The target is an enterotoxin family protein from Staphylococcus; the sequence shown may be one domain of it.

Target sequence: MTHDLLFHDMFLNDASKKDFKVEFENEALSNEFINKNIDIYAGSYSYECHGGETNKTQCSYGGVTLSDNNKYDDYKNIPCNLWIDGHQTEIELTAVKTKKKIVTIQELDVQLRNYLSEKYKLYEKGGDIVKGYVKYHNDDEKNVEYDFYNLNGEYGHEVLKMYADNKTINSDKLHLDIYLFKS

The binder is a nanobody, and its starting sequence is the first template: QVQLVESGGGLVQPGGSLRLSCAASGSTYIPFLMGWYRQAPGKQRELVAHILSSGRLYYADSVKGRFTISRDNAKNTVYLQMNSLKPEDTAVYYCNERSSRRDDDDPGLIRISNSWGQGTQVTVSS

Predicted structure:
């Protein structure tokens, strides 16, 4: 039994074909998407994996939503508040955005980590930030909280596995509070 | 919108042959998979055969050696040649296509489209 969606010969970039695998925490999650119109947010975040059948397999964890009736006409910028050492700091309006009504936390979290990494050298040697976390506030549900430094290295497999639960959130009822610390 | 147009279904005696065709229109992308499913009364829809854009094939055990799938990528058309038909092949046969594309604005976002035809009846008299 596999907890995966596996696509053979998928055209990712209109160039070479690749096998693509999305791993989920359990079969019930993956079964929701079988034979459906879906969106996968993992094309630039995936990694080469050994799938047993082909040496061209790209892998990711979660990041899947149904496509039907799940799209706004334009990007929705997700409200973000940033504190560095307790001081509220400007964050670009477009740092985290989506066109989806129901969006995976993975899609938002990858964008946020990319933005913070570029702006503050979040994971680079010589960067000033040593600790941080984000809270995903949803009006109707418990907050989701991720620690930016429970990871060893950028894009490590342990990090990617936390997205396997494919947790989703309503983009219309969401804001992020982000806390970074230099010491 | 992708539209799948099926043809070739009908009534046939056991041992006979039919050729199903399915032409796709409304898309400029080559699908990575084209295939056929079937659903008999009181049963779940099952995969019969598919062909990947690479030419790799799959056949259900129940049809191996009797059915042949092929595709014309230039025409986005898939064919199912059905020989030595048996009463248990009686079902509605559905054409299926799967394609992918990157979002115009976000290259990390991949959309998988899964399109179905309306189905064509194949009846093998017993």
């Amino acid at each position: 039994m596999t907890h995966d969606l596996l696509f053979h010969d998928m055209f990712l970039n209109d160039a070479s074909k690749k096998d693509f695998k999305v791993e989920f925490e359990n079969e019930a999650l993956s079964n929701e998407f079988i034979n459906k119109n879906i969106d996968i947010y993992a094309g630039s975040y995936s990694y080469e994996c050994h799938g047993g059948e082909t040496n061209k397999t790209q892998c990711s964890y979660g990041g899947v939503t149904l496509s039907d009736n799940n799209k706004y006409d334009d990007y929705k910028n997700i409200p973000c508040n940033l504190w560095i050492d307790g001081h509220q700091t400007e964050i670009e309006l477009t740092a985290v955005k989506t066109k989806k009504k129901i969006v995976t936390i993975q899609e938002l979290d990858v964008q946020l980590r990319n933005y913070l990494s570029e702006k503050y050298k979040l994971y680079e040697k010589g960067g000033d930030i040593v600790k941080g976390y984000v809270k995903y506030h949803n009006d109707d549900e418990k907050n989701v909280e991720y620690d930016f430094y429970n990871l060893n290295g950028e894009y490590g497999h342990e990090v990617l596995k936390m997205y396997a639960d494919n947790k989703t959130i309503n983009s219309d009822k969401l804001h992020l509070d982000i806390y970074l610390f230099k010491s | 919108q992708v539209q799948l147009v099926e043809s070739g279904g009908g009534l046939v005696q056991p041992g006979g042959s039919l050729r199903l065709s399915c032409a796709a229109s409304g898309s400029t992308y080559i699908p990575f998979l084209m295939g056929w499913y079937r659903q008999a009364p009181g049963k779940q829809r099952e995969l019969v055969a598919h062909i990947l854009s690479s030419g790799r094939l799959y056949y259900a055990d129940s049809v191996k050696g009797r059915f042949t799938i092929s595709r014309d990528n230039a025409k986005n058309t898939v064919y199912l040649q059905m020989n030595s038909l048996k009463p248990e092949d009686t079902a509605v046969y559905y054409c299926n296509e799967r394609s992918s594309r990157r979002d115009d604005d976000d290259p990390g976002l991949i959309r998988i489209s899964n399109s179905w035809g309306q189905g064509t009846q194949v009846t093998v008299s017993s």

Every structure and every binding outcome described here is computed by a structure prediction model; none has been measured in an assay. Residues are numbered sequentially along each chain as shown.

The first candidate carries Ser113→Arg, late in the binder's CDR3 loop. What Ser113→Arg does, basically, is boost predicted binding, and the candidate becomes the template. The contacts don't readily explain why. Ser113 only grazes the target's Asn37, and Arg113 is modelled doing much the same. Nearby, the binder's Arg111 now also packs against the target's Asp39, while Phe32, Ile110 and Trp116 each give up a contact.

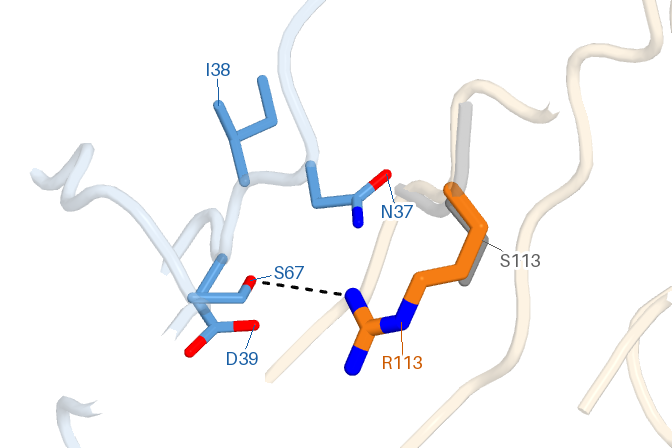
Ser113→Arg, with the old side chain in gray, the new one in orange and the target's Asn37, Ile38, Asp39 and Ser67 in blue. These views use one predicted model apiece and draw its polar contacts as dashes; the text counts only contacts that most of the models share.

The next candidate combines Ser54→Asn + Ile112→Met + Arg113→Met. Against the target, this triple form is predicted to perform far worse than the template, which stays in place. In the template, Ile112 sits among the target's Phe7, Met10, Ile38 and Ile40, and its backbone pairs with that of Ile38. Ser54, in CDR2, hydrogen-bonds to Asp9 through both backbone and side chain. The candidate's placement on the target is too uncertain for its new contacts to be read. Replacing the compact Ile112 with a longer, more flexible side chain may contribute, but the three mutations cannot be separated.

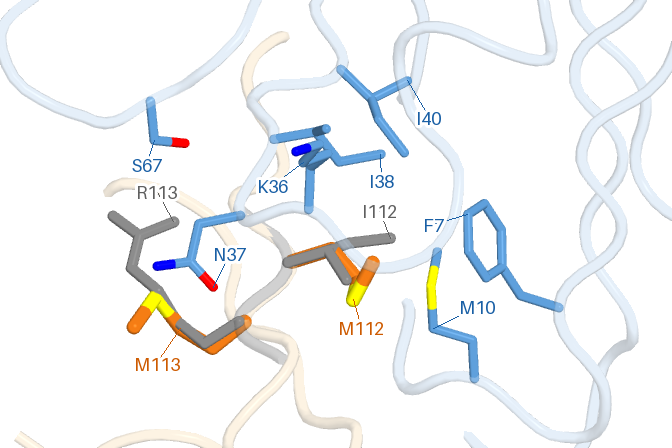
Ile112→Met and Arg113→Met, shown with the target's Phe7, Met10, Lys36, Asn37, Ile38, Ile40 and Ser67.

A further candidate carries Ser54→Leu + Arg98→Gln + Arg111→His. With these mutations, this binder is predicted to grip the target better, and it becomes the template. Leu54 keeps the backbone hydrogen bond to the target's Asp9 and packs on that residue instead of hydrogen-bonding through its side chain. Gln98 keeps the hydrogen bond to Asn35 that Arg98 made. At 111, a salt bridge with Asp39 gives way to a hydrogen bond from His111. Arg111 also sat close to the target's Lys71, so relief from that like charge may help, though the gain belongs to the three mutations together.

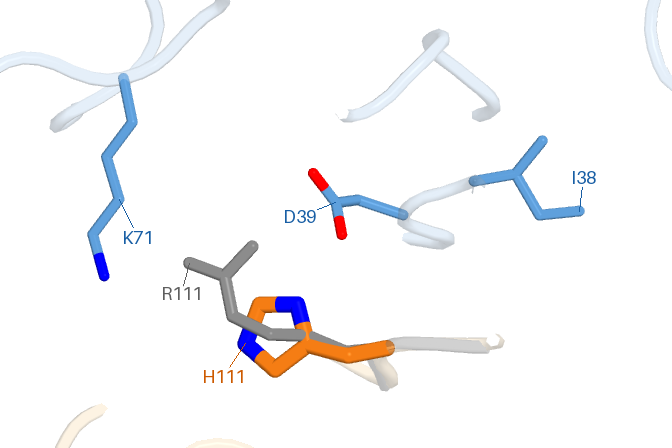
Arg111→His, shown with the target's Ile38, Asp39 and Lys71.

Leu54→Val + Asp103→Leu + Ile110→Leu come next. What this trio does, basically, is reduce predicted binding by a large margin, so the template is kept. Ile110 packs on the target's Met10 and Gly43, and its backbone pairs with that of Ile40. Leu54 covers Asp9, while Asp103 only brushes Tyr75. No reliable placement emerges for the candidate, so its contacts cannot be compared. Ile110 and Leu54 have more contact to lose than Asp103, but which mutation does the harm remains open.

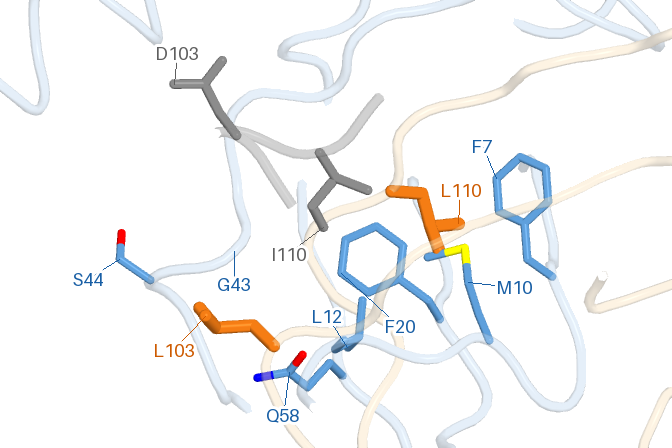
Ile110→Leu and Asp103→Leu, with the variant laid onto the earlier design's pose, near the target's Phe7, Met10, Leu12, Phe20, Gly43, Ser44 and Gln58.

The following candidate has Ser100→Ala + Asp103→Asn + Asp105→Asn, all in CDR3. Against the target, this form is predicted to perform far worse than the template, which stands. Ala100 still packs on the target's Met10 and adds Phe11, and residue 103 grazes Tyr75 as before. The clearest change is at 105: Asp105 packs on Tyr75 and forms a salt bridge with Lys99, whereas Asn105 only touches Tyr75 lightly. Losing the negative charge opposite Lys99 is a plausible part of the cost. The binder's Ser53 also loses its hydrogen bonds to Lys17 and to the backbone of Asp9.

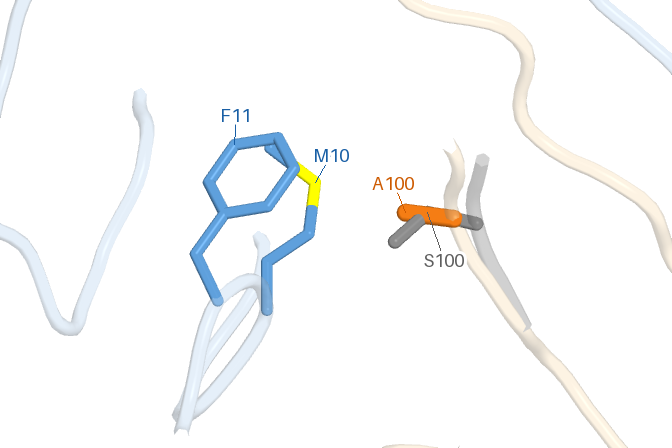
Ser100→Ala, shown with the target's Met10 and Phe11.

Ser53→Asp + His111→Tyr + Ile112→Phe are then tried together. With these mutations, this binder is predicted to grip the target far worse, and the template remains. Asp53 gains a salt bridge with the target's Lys17 but loses the hydrogen bond to the backbone of Asp9. Tyr111 packs on Asp39 and Lys71 in place of His111's hydrogen bond to Asp39. Phe112 keeps its backbone pairing with Ile38 and its contact with Phe7, but loses Met10 and Ile40. The bulkier ring may suit this site less well than isoleucine. Elsewhere, Asp105 loses its salt bridge with Lys99, so the blame is shared.

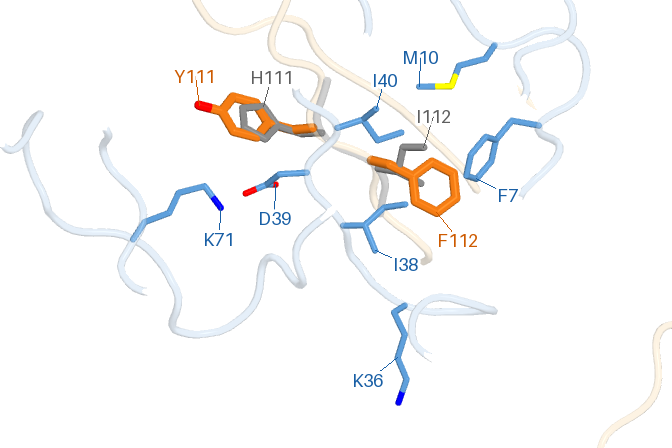
Ile112→Phe and His111→Tyr, shown with the target's Phe7, Met10, Lys36, Ile38, Asp39, Ile40 and Lys71.

One candidate changes only Arg102→Thr, in CDR3. What Arg102→Thr does, basically, is leave predicted binding about as it was, and the template is not replaced. Arg102's side chain hydrogen-bonds to the backbone of the target's Leu12; Thr102 merely brushes Asn13. The hydrogen bond therefore seems to add little to the predicted binding.

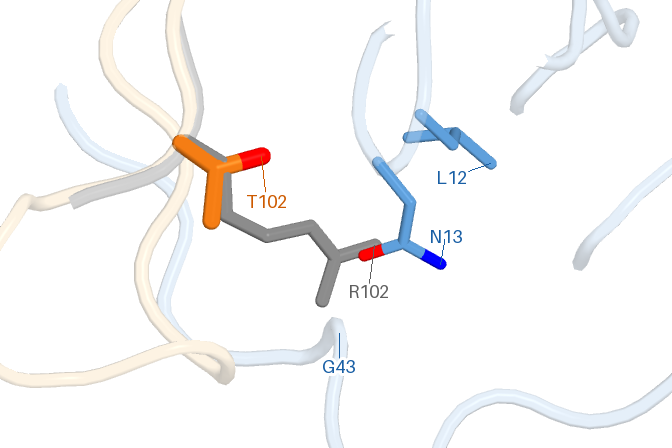
Arg102→Thr, shown with the target's Leu12, Asn13 and Gly43.

Another candidate brings together Ser100→Met + Asp105→Val + Ile112→Ser. Against the target, this form is predicted to perform far worse than the template, which is retained. The template has Ser100 against the target's Met10, Asp105 in a salt bridge with Lys99, and Ile112 among Phe7, Met10, Ile38 and Ile40. The candidate yields no dependable placement. Its mutations would put a small polar group in a greasy site and remove a charge facing Lys99; either could hurt, and the trial does not say which matters more.

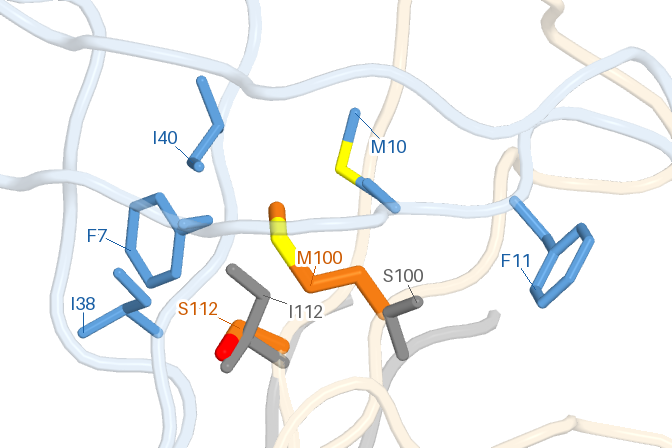
Ile112→Ser and Ser100→Met, shown with the target's Phe7, Met10, Phe11, Ile38 and Ile40.

Ile110→Pro is tested alone. With Ile110→Pro, this binder is predicted to grip the target far worse, and the template holds. Ile110 packs on the target's Met10 and Gly43 and pairs backbone to backbone with Ile40. The candidate's position on the target cannot be assigned with confidence, but here the loss does belong to a single mutation. Proline restricts both backbone shape and backbone hydrogen bonding, which probably disturbs the pairing with Ile40.

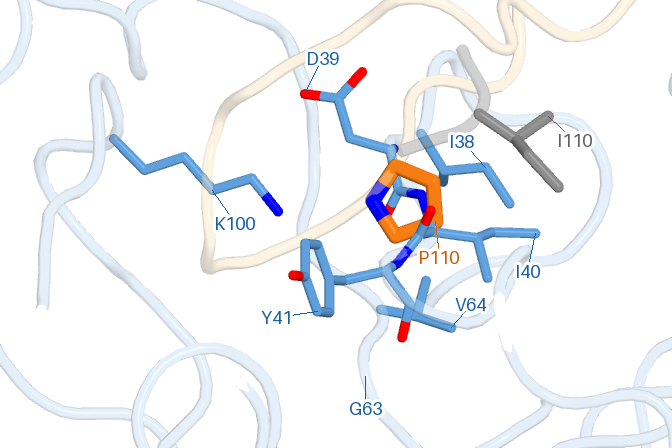
Ile110→Pro, with the variant laid onto the earlier design's pose, near the target's Ile38, Asp39, Ile40, Tyr41, Gly63, Val64 and Lys100.

The next set is Leu52→Met + Arg56→His, both in CDR2, + Ser100→Gly in CDR3. What this set does, basically, is reduce predicted binding severely, leaving the template unchanged. Met52 packs on the target's His8 just as Leu52 does. Arg56 lies at the edge of His8 and Asp9, and His56 has no lasting contact. Ser100 packs on Met10, whereas Gly100, with no side chain, does not. That lost contact may matter, but the mutations are not tested separately.

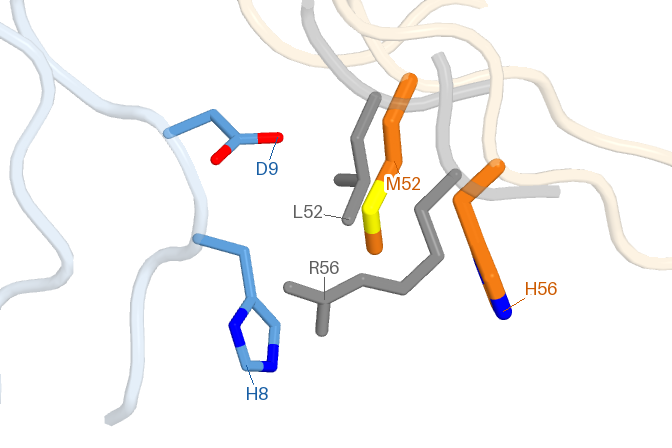
Arg56→His and Leu52→Met, shown with the target's His8 and Asp9.

Met34→Asn + Leu52→Arg + Arg102→Tyr form another candidate. Against the target, this form is predicted to perform better than the template and takes its place. Residue 34, in CDR1, has no steady target contact before or after. Arg52 still packs on the target's His8, and adds Asp9 along with salt bridges to Asp9 and Glu53. Tyr102 packs on Leu12 and Asn13, replacing Arg102's hydrogen bond. The new positive charge beside two acidic residues is a likely contributor, although the three mutations arrive together.

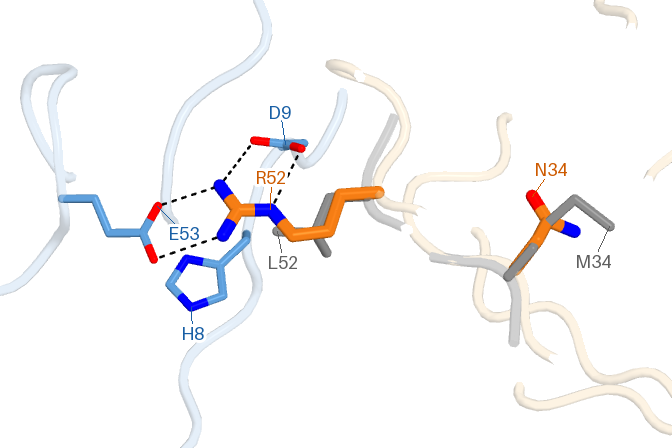
Leu52→Arg and Met34→Asn, shown with the target's His8, Asp9 and Glu53.

Pro107→Met is a single mutation in CDR3. With Pro107→Met, this binder is predicted to grip the target far worse, so the template stays. Pro107 only skims the target's Asn13, Gly43 and Ser44, and Met107 has no steady contact. The larger differences lie elsewhere: Ser100 leaves Met10, and Asp105 loses both Tyr75 and its salt bridge with Lys99. Proline is rigid, so it may help hold the loop in a shape that presents these residues.

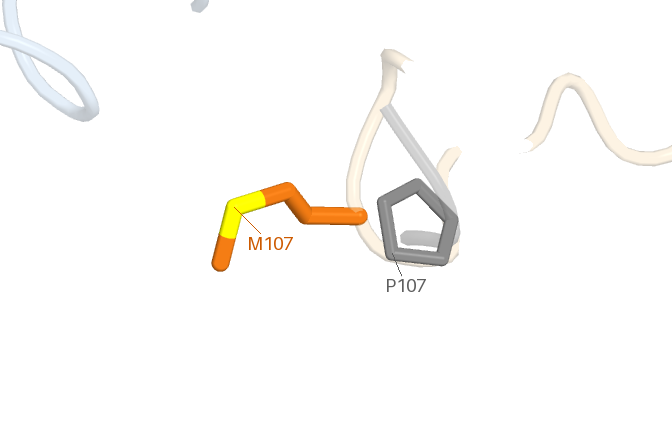
Pro107→Met, with the old binder laid onto the new pose and no target residue close enough to be drawn.

Leu54→Arg is also tried alone. What Leu54→Arg does, basically, is leave predicted binding roughly as it was, and the template is kept. Both residues hydrogen-bond to the target's Asp9 through the backbone and pack on Asp9 and Lys17. Arg54 adds a salt bridge with Asp9 and a hydrogen bond to the backbone of Lys17. These extras may count for little because Arg52 already pairs with Asp9.

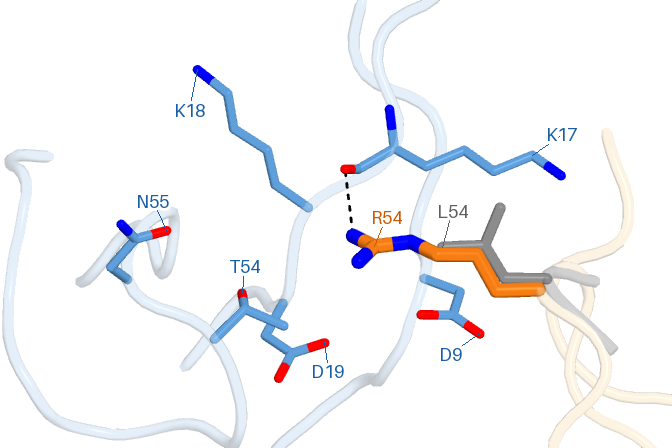
Leu54→Arg, shown with the target's Asp9, Lys17, Lys18, Asp19, Thr54 and Asn55.

A candidate with Phe32→Trp + Ser100→Leu + Arg113→Glu follows. Against the target, this form is predicted to perform far worse than the template, which remains. Phe32, in CDR1, packs on the target's Phe7 and Met10, and Ser100 also meets Met10. In this template, Arg113 forms a salt bridge with Asp39, hydrogen-bonds to Ser67 and packs on Asn37. The candidate's pose is too unsure to interpret. Glu113 would bring a negative charge towards Asp39, a plausible but unisolated source of trouble.

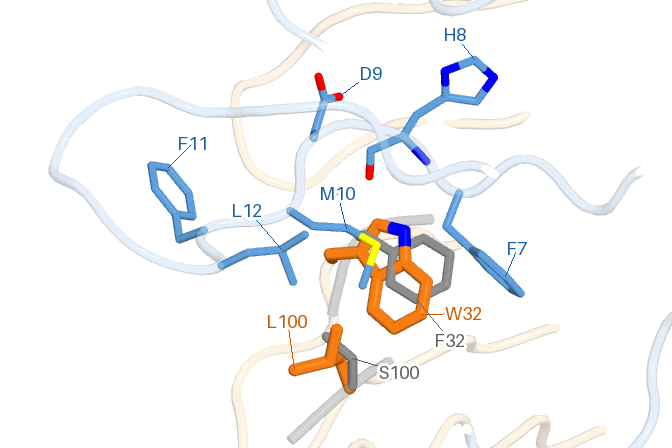
Phe32→Trp and Ser100→Leu, shown with the target's Phe7, His8, Asp9, Met10, Phe11 and Leu12.

Tyr102→Ile stands alone in its candidate. With Tyr102→Ile, this binder is predicted to grip the target about the same, and the template is not displaced. Tyr102 and Ile102 both pack on the target's Leu12 and Asn13, so the aromatic ring seems unnecessary here.

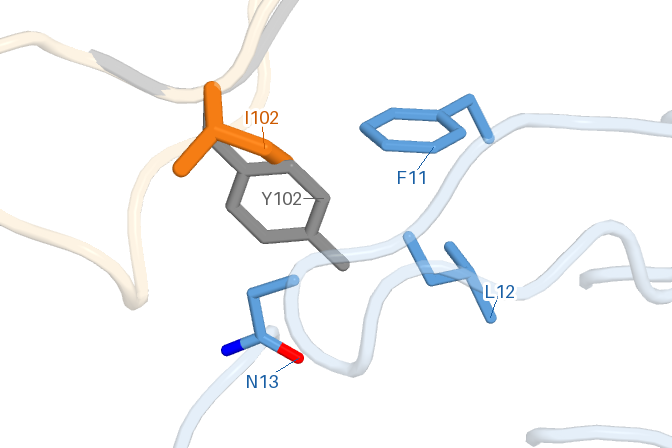
Tyr102→Ile, shown with the target's Phe11, Leu12 and Asn13.

The best design overall is therefore the template that carries Met34→Asn + Leu52→Arg + Ser54→Leu + Arg98→Gln + Arg102→Tyr + Arg111→His + Ser113→Arg. It is predicted to bind far better than the starting nanobody.

Final sequence: QVQLVESGGGLVQPGGSLRLSCAASGSTYIPFLNGWYRQAPGKQRELVAHIRSLGRLYYADSVKGRFTISRDNAKNTVYLQMNSLKPEDTAVYYCNEQSSRYDDDDPGLIHIRNSWGQGTQVTVSS

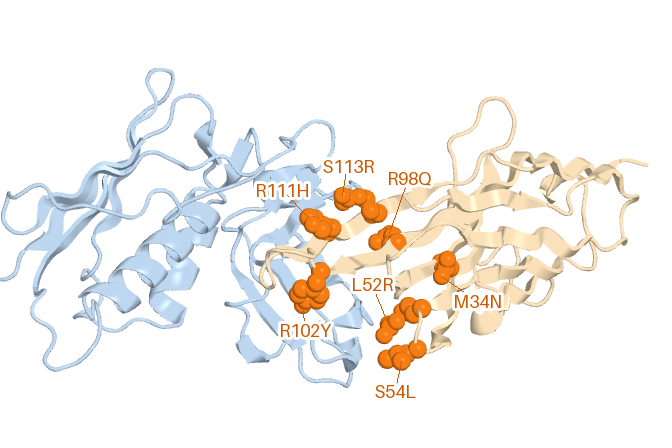
The whole final complex, with the target in pale blue, the binder in pale orange and the side chains that differ from the start as orange spheres.

What the predictions favor for this target is a CDR3 that pairs with its strand and fills the greasy surface beside it. Binder positions 110 and 112 carry much of this, with backbone pairing to Ile40 and Ile38 and side chains against Met10 and its neighbors. Isoleucine is the safest choice at both. Proline at 110 is clearly harmful by itself; leucine there, and methionine, phenylalanine or serine at 112, appear only in losing combinations. Pro107 is worth keeping, since its replacement alone is costly despite its slight contact.

Charge should complement the target. Asp105 faces Lys99, and both uncharged replacements occur in losing sets. Arginine suits 113, near Asp39, and probably 52, near Asp9 and Glu53, though the gain at 52 comes with other mutations. A small serine at 100 and phenylalanine at 32 are prudent choices, as their replacements appear only in weaker combinations. Position 102 is tolerant, and at 54 leucine and arginine are predicted to be about equal. The main things to avoid are a disrupted CDR3 backbone, polar or poorly fitting side chains at the greasy center, and the loss of well-placed charges.